This site poses a problem of mixed chemistry. It holds a cluster of glutamates with lysines and arginines nearby, along with a nonpolar patch of phenylalanine and proline. A binder has to replace the water around the charged groups with suitable partners while also fitting the nonpolar surface.

The target is an 8-oxo-dGTP diphosphatase from Sporomusa: MKEVVAGLIKKNNKLLITRRTFPPELNGKWEFPGGKIEKNETPQQGLEREIFEELSMRVCAREHFMSVRHQHSRGPINLLFYWAEWVEGDAVLTDHDMFAWVDIHELNQYDLAPADAAVAQSLQIVSE

The starting binder is an antibody Fv: VH: QVQLQQSRAELARPGASVKMSCKASGYSSNNSRIQWVKQRPGQALEWIGYINIVVSYSKNNQKFKDKATLTADKSSSTAYMQLSSLTSDDSAVYYCARKELGNTYWGQGTTLTVSS VL: DIVLTQSPAILSVTPGDSVSLSCRASQSDDDDLHWYQQRSHESPRLLITYVDYRQSGIPSRFSGNGSGTDFTLNINSVETEDFGMYFCQQDYNRRSTFGGGTKLEIK

This is the structural model for those sequences.
């Protein structure tokens, strides 16, 4: 089963989300940034590398928060959501058109992709 | 509007080194990654690697690991590629390219001729 | 590395013909597959991105389809400006490879 890692990247008690432009059915959907884990990487290493490569930002990956199983046309994908701390750098977008640092309690104001919406609901429950 | 301006054609001797440039200008927002591609006459395109000009991170095709060195100058938005230990197999057109919001913009190419 | 195999190597046609160009990947590229046109002495031109999304300014006679490892570029009613080289590219995990190309030439 394919594994994808995504970061709950915290800076000043806010979380980073990014807005997709592609494919068209996901245009305008927000997500927690991440990517695929390469061979011989831990999920934390993969997250740190993906954020650096995609957003030109350095983060320190922390503990696992939750996983979401997502049905994909080529089989199921396991989306692994990890906490991370912002270290340095401003986000430089490549394939996304917007980013936002968002308070957990305001995440429901954003049109999140389905898996990310489930994670946002869980975040709101545990933060009370 | 994105524009990539590459340095002029080079003529070199075997065993020498050359350094060519790709200056990015214009655009909307994100110019962090510059791709480098080799094309020998009548041949397919070969990916050399890319450099993220904001943080100077590069990822290279293993085939070019010891041949091409990618560097950048963030302040001038310029990517550089140095080719070392030149042989006749290095004679080619070298392109830089950049992906911007679903499109790919290409430089005009720099022709390198290596002759004895 | 993901190897892309294009076929046929040369396709000779008369203007007005409709053609299909094949690109086969050695392993799944997660549909991170793109098509370029290159006319003689020119830089490549992006036609289609992510299998089937045609770029702005590209005529509707160009289309793409496929998934996984098998991809096709279609040109309906070839025009004289369409002759030249066609390359597929995959960019899975930001490690690109290109196919060997298909030359579209006048019969």
């Amino acid at each position: 089963m394919k594994e994808v890692v995504a970061g709950l990247i915290k800076k000043n008690n806010k979380l980073l989300i990014t807005r997709r432009t592609f494919p068209p059915e996901l245009n305008g959907k927000w997500e927690f940034p991440g990517g695929k884990i390469e061979k011989n990487e831990t999920p934390q290493q993969g997250l740190e590398r993906e954020i650096f490569e995609e957003l030109s930002m350095r983060v320190c990956a922390r503990e696992h928060f939750m996983s979401v199983r997502h049905q994909h046309s080529r089989g199921p994908i396991n989306l692994l959501f990890y906490w991370a701390e912002w270290v340095e750098g401003d986000a430089v977008l490549t394939d996304h058109d917007m980013f936002a640092w968002v308070d957990i309690h305001e995440l429901n104001q954003y049109d999140l992709a389905p898996a990310d919406a489930a994670v946002a609901q869980s975040l709101q429950i545990v933060s009370e | 509007q994105v524009q990539l301006q590459q340095s002029r054609a080079e003529l070199a001797r075997p065993g020498a080194s050359v350094k060519m440039s790709c200056k990015a200008s214009g655009y909307s927002s994100n110019n962090s990654r510059i791709q480098w591609v080799k094309q020998r006459p009548g041949q397919a395109l070969e990916w050399i690697g890319y450099i993220n000009i904001v943080v100077s991170y590069s990822k290279n095709n293993q085939k070019f690991k010891d041949k091409a060195t990618l560097t950048a100058d963030k302040s001038s938005s310029t990517a550089y590629m140095q080719l070392s230990s030149l042989t006749s197999d290095d004679s080619a057109v070298y392109y830089c390219a950049r992906k911007e919001l679903g499109n790919t913009y290409w430089g005009q190419g720099t022709t390198l001729t290596v002759s004895s | 590395d993901i190897v892309l195999t294009q076929s046929p190597a040369i396709l000779s046609v008369t203007p007005g013909d409709s053609v299909s160009l094949s690109c086969r990947a050695s392993q799944s590229d997660d549909d991170d597959l793109h098509w370029y046109q290159q006319r003689s002495h020119e830089s490549p031109r992006l036609l289609i991105t992510y299998v089937d999304y045609r770029q702005s300014g590209i005529p509707s006679r160009f289309s793409g389809n496929g998934s996984g490892t098998d991809f096709t570029l279609n040109i309906n009613s070839v025009e004289t400006e369409d002759f030249g080289m066609y390359f597929c590219q995959q960019d899975y995990n930001r490690r690109s490879t290109f196919g060997g190309g298909t030359k579209l030439e006048i019969k």

Binder residues carry H: for the heavy chain or L: for the light chain and are numbered sequentially along each chain, not by an antibody scheme. Residues without a prefix belong to the target. Nothing here is measured in a laboratory: all structures and effects on binding are a model's predictions.

## Trial 1: H:Val54

What happens on changing H:valine 54 to alanine in the starting design?

The substitution is predicted to be tolerated, with little change. In CDR-H2, the valine rests against Ser56, which the shorter alanine only grazes. H:Asn30 also loses touch with Val92. The valine's extra bulk appears to add little in this setting, and the starting design remains the running best.

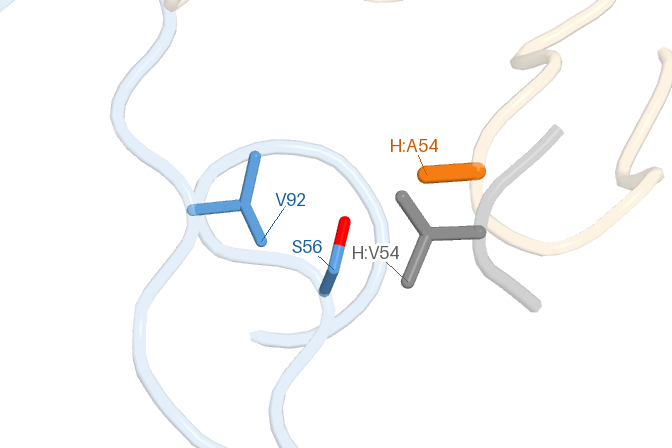
H:valine 54 to alanine near Ser56 and Val92, with the old side chain in gray, the new one in orange and target residues in blue. Throughout, dashed lines are the polar contacts of just the one model drawn; some don't hold up in repeat predictions, and the text doesn't count them.

## Trial 2: L:Asp31

How does the design respond to L:aspartate 31 to serine?

It performs about as well as the running best in silico. The CDR-L1 aspartate forms a salt bridge with Arg74, while the neutral serine simply lies against that arginine. The H:Asn30 contact with Val92 disappears too. The bridge may be dispensable because neighboring L:Asp30 also pairs with Arg74. The aspartate stays.

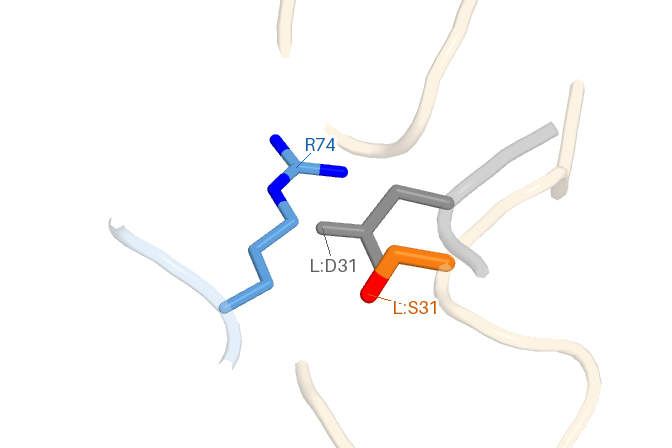
L:aspartate 31 to serine beside Arg74.

## Trial 3: L:Tyr53

What comes of L:tyrosine 53 to methionine?

This is predicted to be severely damaging and is not kept. The CDR-L2 tyrosine lies across Phe22, Pro23 and Pro24 and hydrogen bonds to Glu25. With methionine, the complex cannot be placed reliably, so its new contacts are unknown. A flexible chain plausibly makes a poor stand-in for a flat ring with a polar tip.

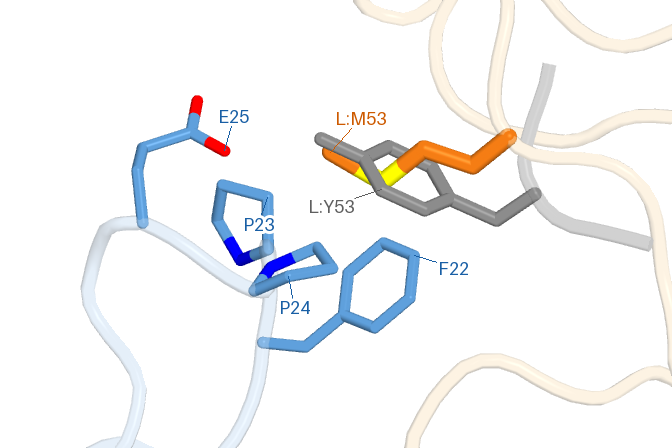
L:tyrosine 53 to methionine, shown with Phe22, Pro23, Pro24 and Glu25.

## Trial 4: H:Ser32

What is the effect of H:serine 32 to alanine?

The model predicts that it is tolerated, with no clear gain. Both side chains at this CDR-H1 position only brush Ser56, Val92 and Thr94, suggesting that the hydroxyl does little work. H:Asn30 loses Val92 and H:Lys59 loses its salt bridge to Glu38, at no evident cost. The running best is unchanged.

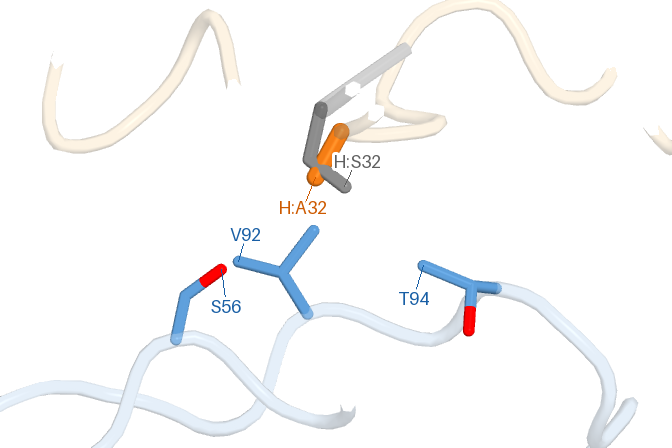
H:serine 32 to alanine near Ser56, Val92 and Thr94.

## Trial 5: L:Tyr53

How does L:tyrosine 53 to valine fare?

It underperforms by a wide margin in silico and is dropped. As with methionine, no trustworthy arrangement of the complex emerges. Valine is probably too short to cover Phe22, Pro23 and Pro24, and it cannot hydrogen bond to Glu25. Hydrophobic character alone seems insufficient here.

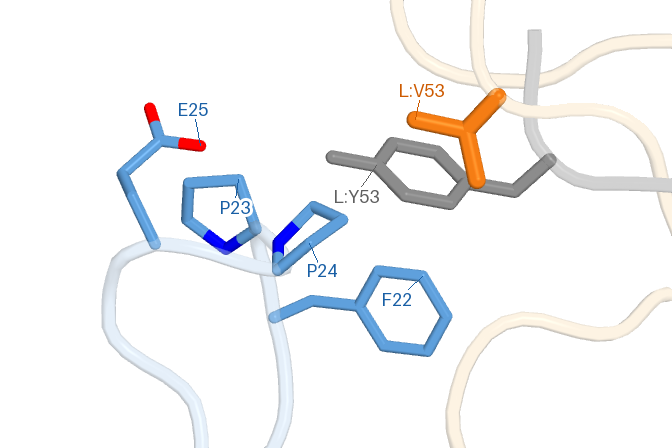
L:tyrosine 53 to valine, shown with Phe22, Pro23, Pro24 and Glu25.

## Trial 6: H:Val55

What follows from H:valine 55 to asparagine?

The substitution is predicted to be highly advantageous, and this design becomes the running best. The CDR-H2 valine offers only nonpolar contact with Phe52. Asparagine keeps that contact and adds hydrogen bonds to Ser56 and to the backbone of Phe52 and Glu53. Its small amide likely satisfies polar groups that valine leaves without a partner.

The surroundings shift as well. H:Arg33 takes over from H:Lys59 in a salt bridge to Glu53, H:Tyr50 settles against that glutamate, and H:Tyr57 reaches Arg49. H:Asn52 gives up its bond to Ser56, and H:Asn30 leaves Val92.

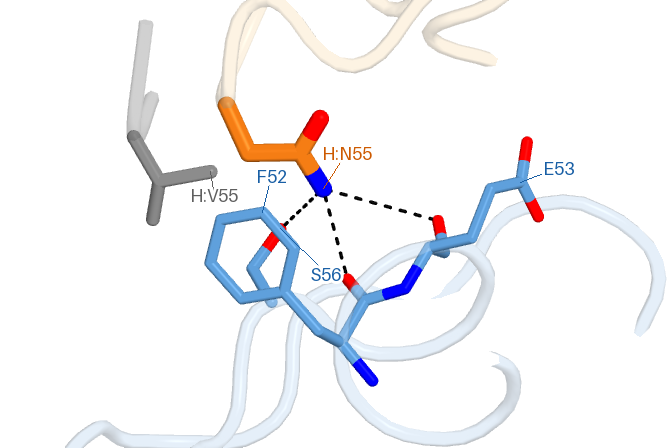
H:valine 55 to asparagine beside Phe52, Glu53 and Ser56.

## Trial 7: L:Asn93

With H:Asn55 in place, what does L:asparagine 93 to histidine do?

It is predicted to be tolerated, about level with the running best. In CDR-L3, asparagine touches Lys36, and the larger histidine extends to Glu38 as well. H:Arg33 gains contact with Glu53 and L:Tyr53 with Phe22, but H:Arg33 loses a hydrogen bond to Thr94. These changes may offset one another, and the substitution is not carried forward.

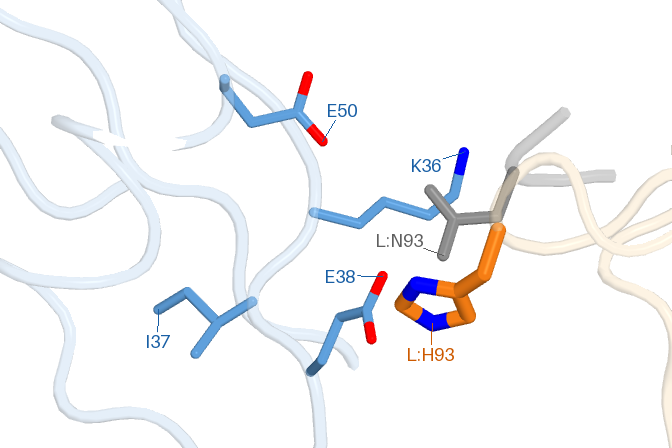
L:asparagine 93 to histidine, shown with Lys36, Ile37, Glu38 and Glu50.

## Trial 8: H:Glu100

Where does H:glutamate 100 to leucine leave the design?

It underperforms the running best in silico, so the glutamate stays. This CDR-H3 residue has no consistent target contact, and leucine only skims Thr94. The light chain gains contact with Phe22 and Pro23, but Glu53 loses its salt bridge with H:Arg33 and its packing with H:Tyr50. The glutamate may help position those residues indirectly, though its own contacts do not explain the result.

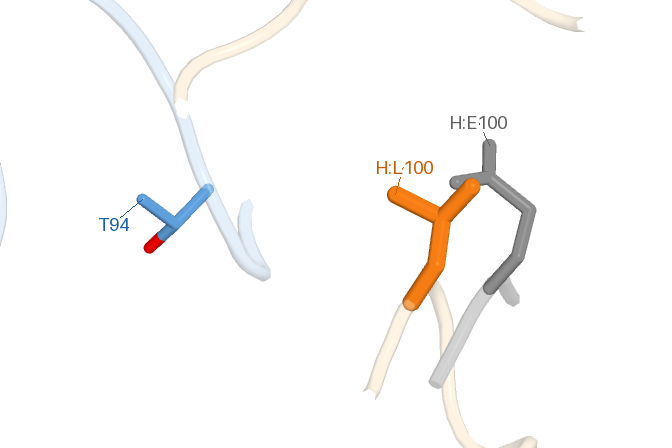
H:glutamate 100 to leucine near Thr94.

## Trial 9: H:Val54

What does H:valine 54 to alanine do in the design carrying H:Asn55?

Here it outperforms the running best in silico and is carried forward. The valine in this design leans on Val92, whereas alanine makes only faint contact with Val92 and Ser56. H:Arg33 trades its hydrogen bond to Thr94 for packing against it.

These small changes do not readily explain the gain. A smaller neighbor may let H:Asn55 sit more comfortably, which would fit the neutral result in trial 1, before that asparagine is present.

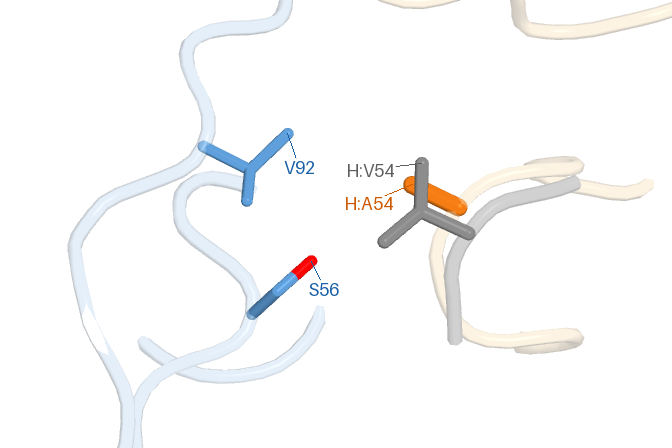
H:valine 54 to alanine near Ser56 and Val92.

## Trial 10: L:Asn93

And L:asparagine 93 to histidine, now alongside H:Ala54 and H:Asn55?

In this setting it is predicted to be advantageous, giving a new running best. Histidine again keeps the contact with Lys36 and adds Glu38. L:Asp30 gains a salt bridge to Lys36 and contact with Lys2, and L:Tyr53 gains Phe22. Meanwhile H:Leu101 leaves Thr21, and L:Tyr50 leaves Pro23 and Pro24.

A mostly neutral, polar ring may suit a spot between opposite charges. Yet it makes the same direct contacts in trial 7 without benefit, so the gain seems to depend on the rest of the interface.

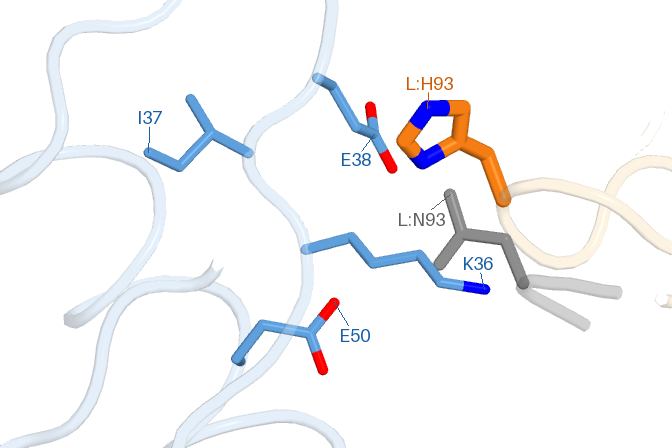
L:asparagine 93 to histidine, shown with Lys36, Ile37, Glu38 and Glu50.

## Trial 11: L:Tyr53

What is the result of L:tyrosine 53 to phenylalanine?

The substitution is predicted to be damaging, and tyrosine is retained. Without the hydroxyl, the hydrogen bond to Glu25 is gone, and the ring keeps Pro24 but loses Phe22 and Pro23. H:Leu101 moves from Phe22 to Thr21, and L:His93 loses Glu38. The penalty is milder than for methionine or valine, although those are tried in the starting design. Together they suggest that the ring supplies shape while the hydroxyl holds it in place.

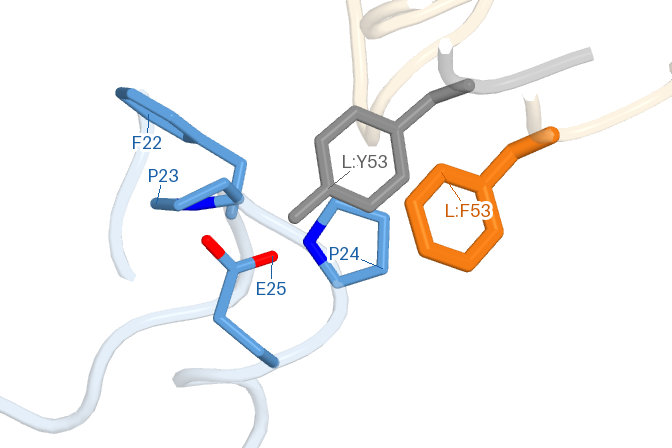
L:tyrosine 53 to phenylalanine, shown with Phe22, Pro23, Pro24 and Glu25.

## Trial 12: L:His93

How does the model judge L:histidine 93 to aspartate?

The variant underperforms in silico and is set aside. Aspartate still touches Lys36, but it gives up histidine's packing against Glu38 and puts a negative charge near Glu38 and Glu50. L:Asp30 loses its bridge to Lys36, and H:Leu101 loses Phe22 and Asp95, while L:Tyr50 regains Pro23. Repulsion is the likely cause, since the similarly sized but neutral asparagine avoids that conflict.

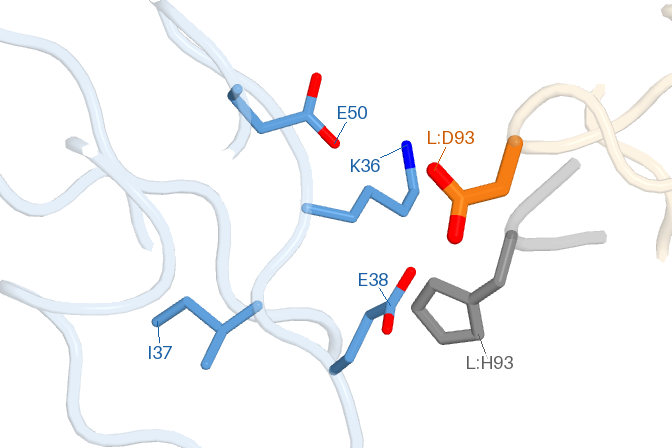
L:histidine 93 to aspartate, shown with Lys36, Ile37, Glu38 and Glu50.

## Trial 13: H:Tyr50

What happens with H:tyrosine 50 to threonine?

It is predicted to be strongly damaging, so the running best stands. The CDR-H2 tyrosine both lies against Glu53 and hydrogen bonds to it. Threonine also has a hydroxyl but makes no lasting target contact, presumably because it is too short. H:Arg33 loses its bridge to Glu53 and its contact with Thr94, and H:Asn55 loses its bond to the Glu53 backbone. A new bond from H:Tyr57 to Glu53 does not compensate, suggesting that H:Tyr50 supports a wider network.

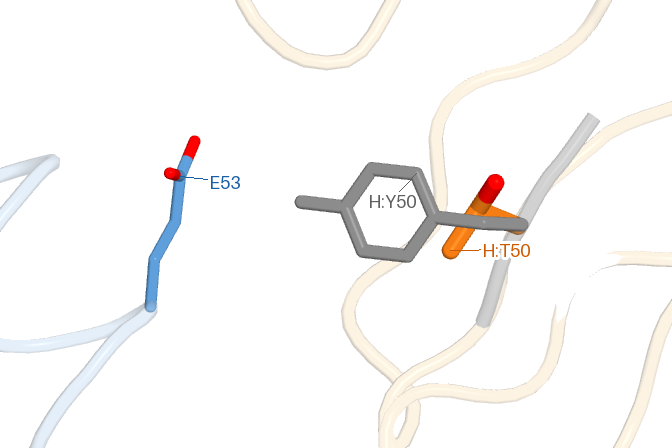
H:tyrosine 50 to threonine beside Glu53.

## Trial 14: H:Asn55

How does H:asparagine 55 to histidine compare?

It underperforms heavily in silico and is not adopted. Histidine still touches Phe52 and Ser56 and bonds to the Phe52 backbone, but it lacks asparagine's hydrogen bonds to Ser56 and the Glu53 backbone. Glu53 also loses H:Arg33 and H:Tyr50. New bonds from H:Tyr57 to Glu53 and from H:Asn31 to the Val92 backbone do not make up for this. Given valine's result too, the position seems to need both polarity and the compact geometry of an amide.

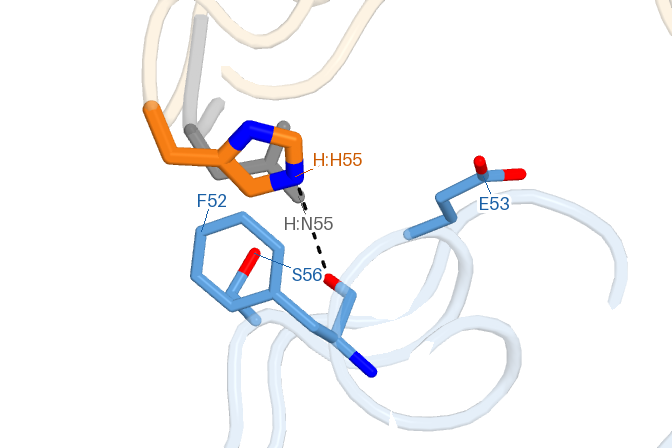
H:asparagine 55 to histidine beside Phe52, Glu53 and Ser56.

## The resulting design

The overall best is the design from trial 10, which carries H:valine 55 to asparagine, H:valine 54 to alanine and L:asparagine 93 to histidine. It far outperforms the starting design in silico, and its interface is predicted with confidence.

Its sequence is: VH: QVQLQQSRAELARPGASVKMSCKASGYSSNNSRIQWVKQRPGQALEWIGYINIANSYSKNNQKFKDKATLTADKSSSTAYMQLSSLTSDDSAVYYCARKELGNTYWGQGTTLTVSS VL: DIVLTQSPAILSVTPGDSVSLSCRASQSDDDDLHWYQQRSHESPRLLITYVDYRQSGIPSRFSGNGSGTDFTLNINSVETEDFGMYFCQQDYHRRSTFGGGTKLEIK

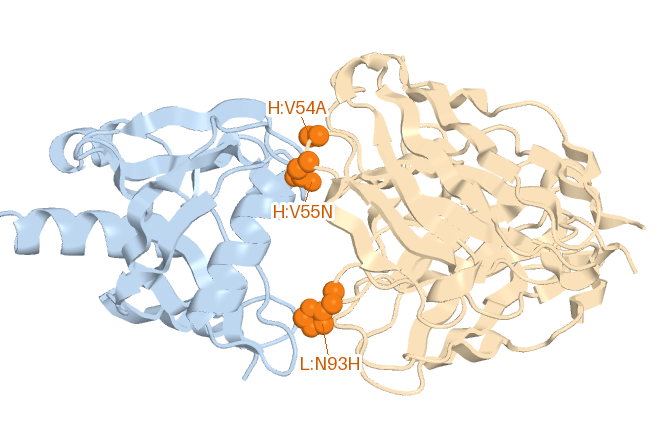
The whole final complex, with the target in pale blue, the binder in pale orange and the side chains that differ from the start as orange spheres.

## What this target wants

The predictions favor a polar network centered on Glu53. H:Asn55 supplies a compact amide for Ser56 and the backbone of Phe52 and Glu53, H:Tyr50 supplies a long aromatic side chain with a hydroxyl, and H:Arg33 supplies a positive charge. On the patch from Phe22 to Glu25, the predictions favor tyrosine at L:53 for both its ring and its hydroxyl.

Smaller gains depend on context: alanine at H:54 once H:Asn55 is present, and histidine at L:93, against Lys36 and Glu38, once both are in place. H:32 and L:31 look more permissive, at least in the starting design.

The predictions argue against valine or histidine at H:55, shortening H:Tyr50, removing the ring or hydroxyl of L:Tyr53, and placing a negative charge at L:93. They also disfavor leucine in place of H:Glu100, even though that glutamate has no steady contact with the target.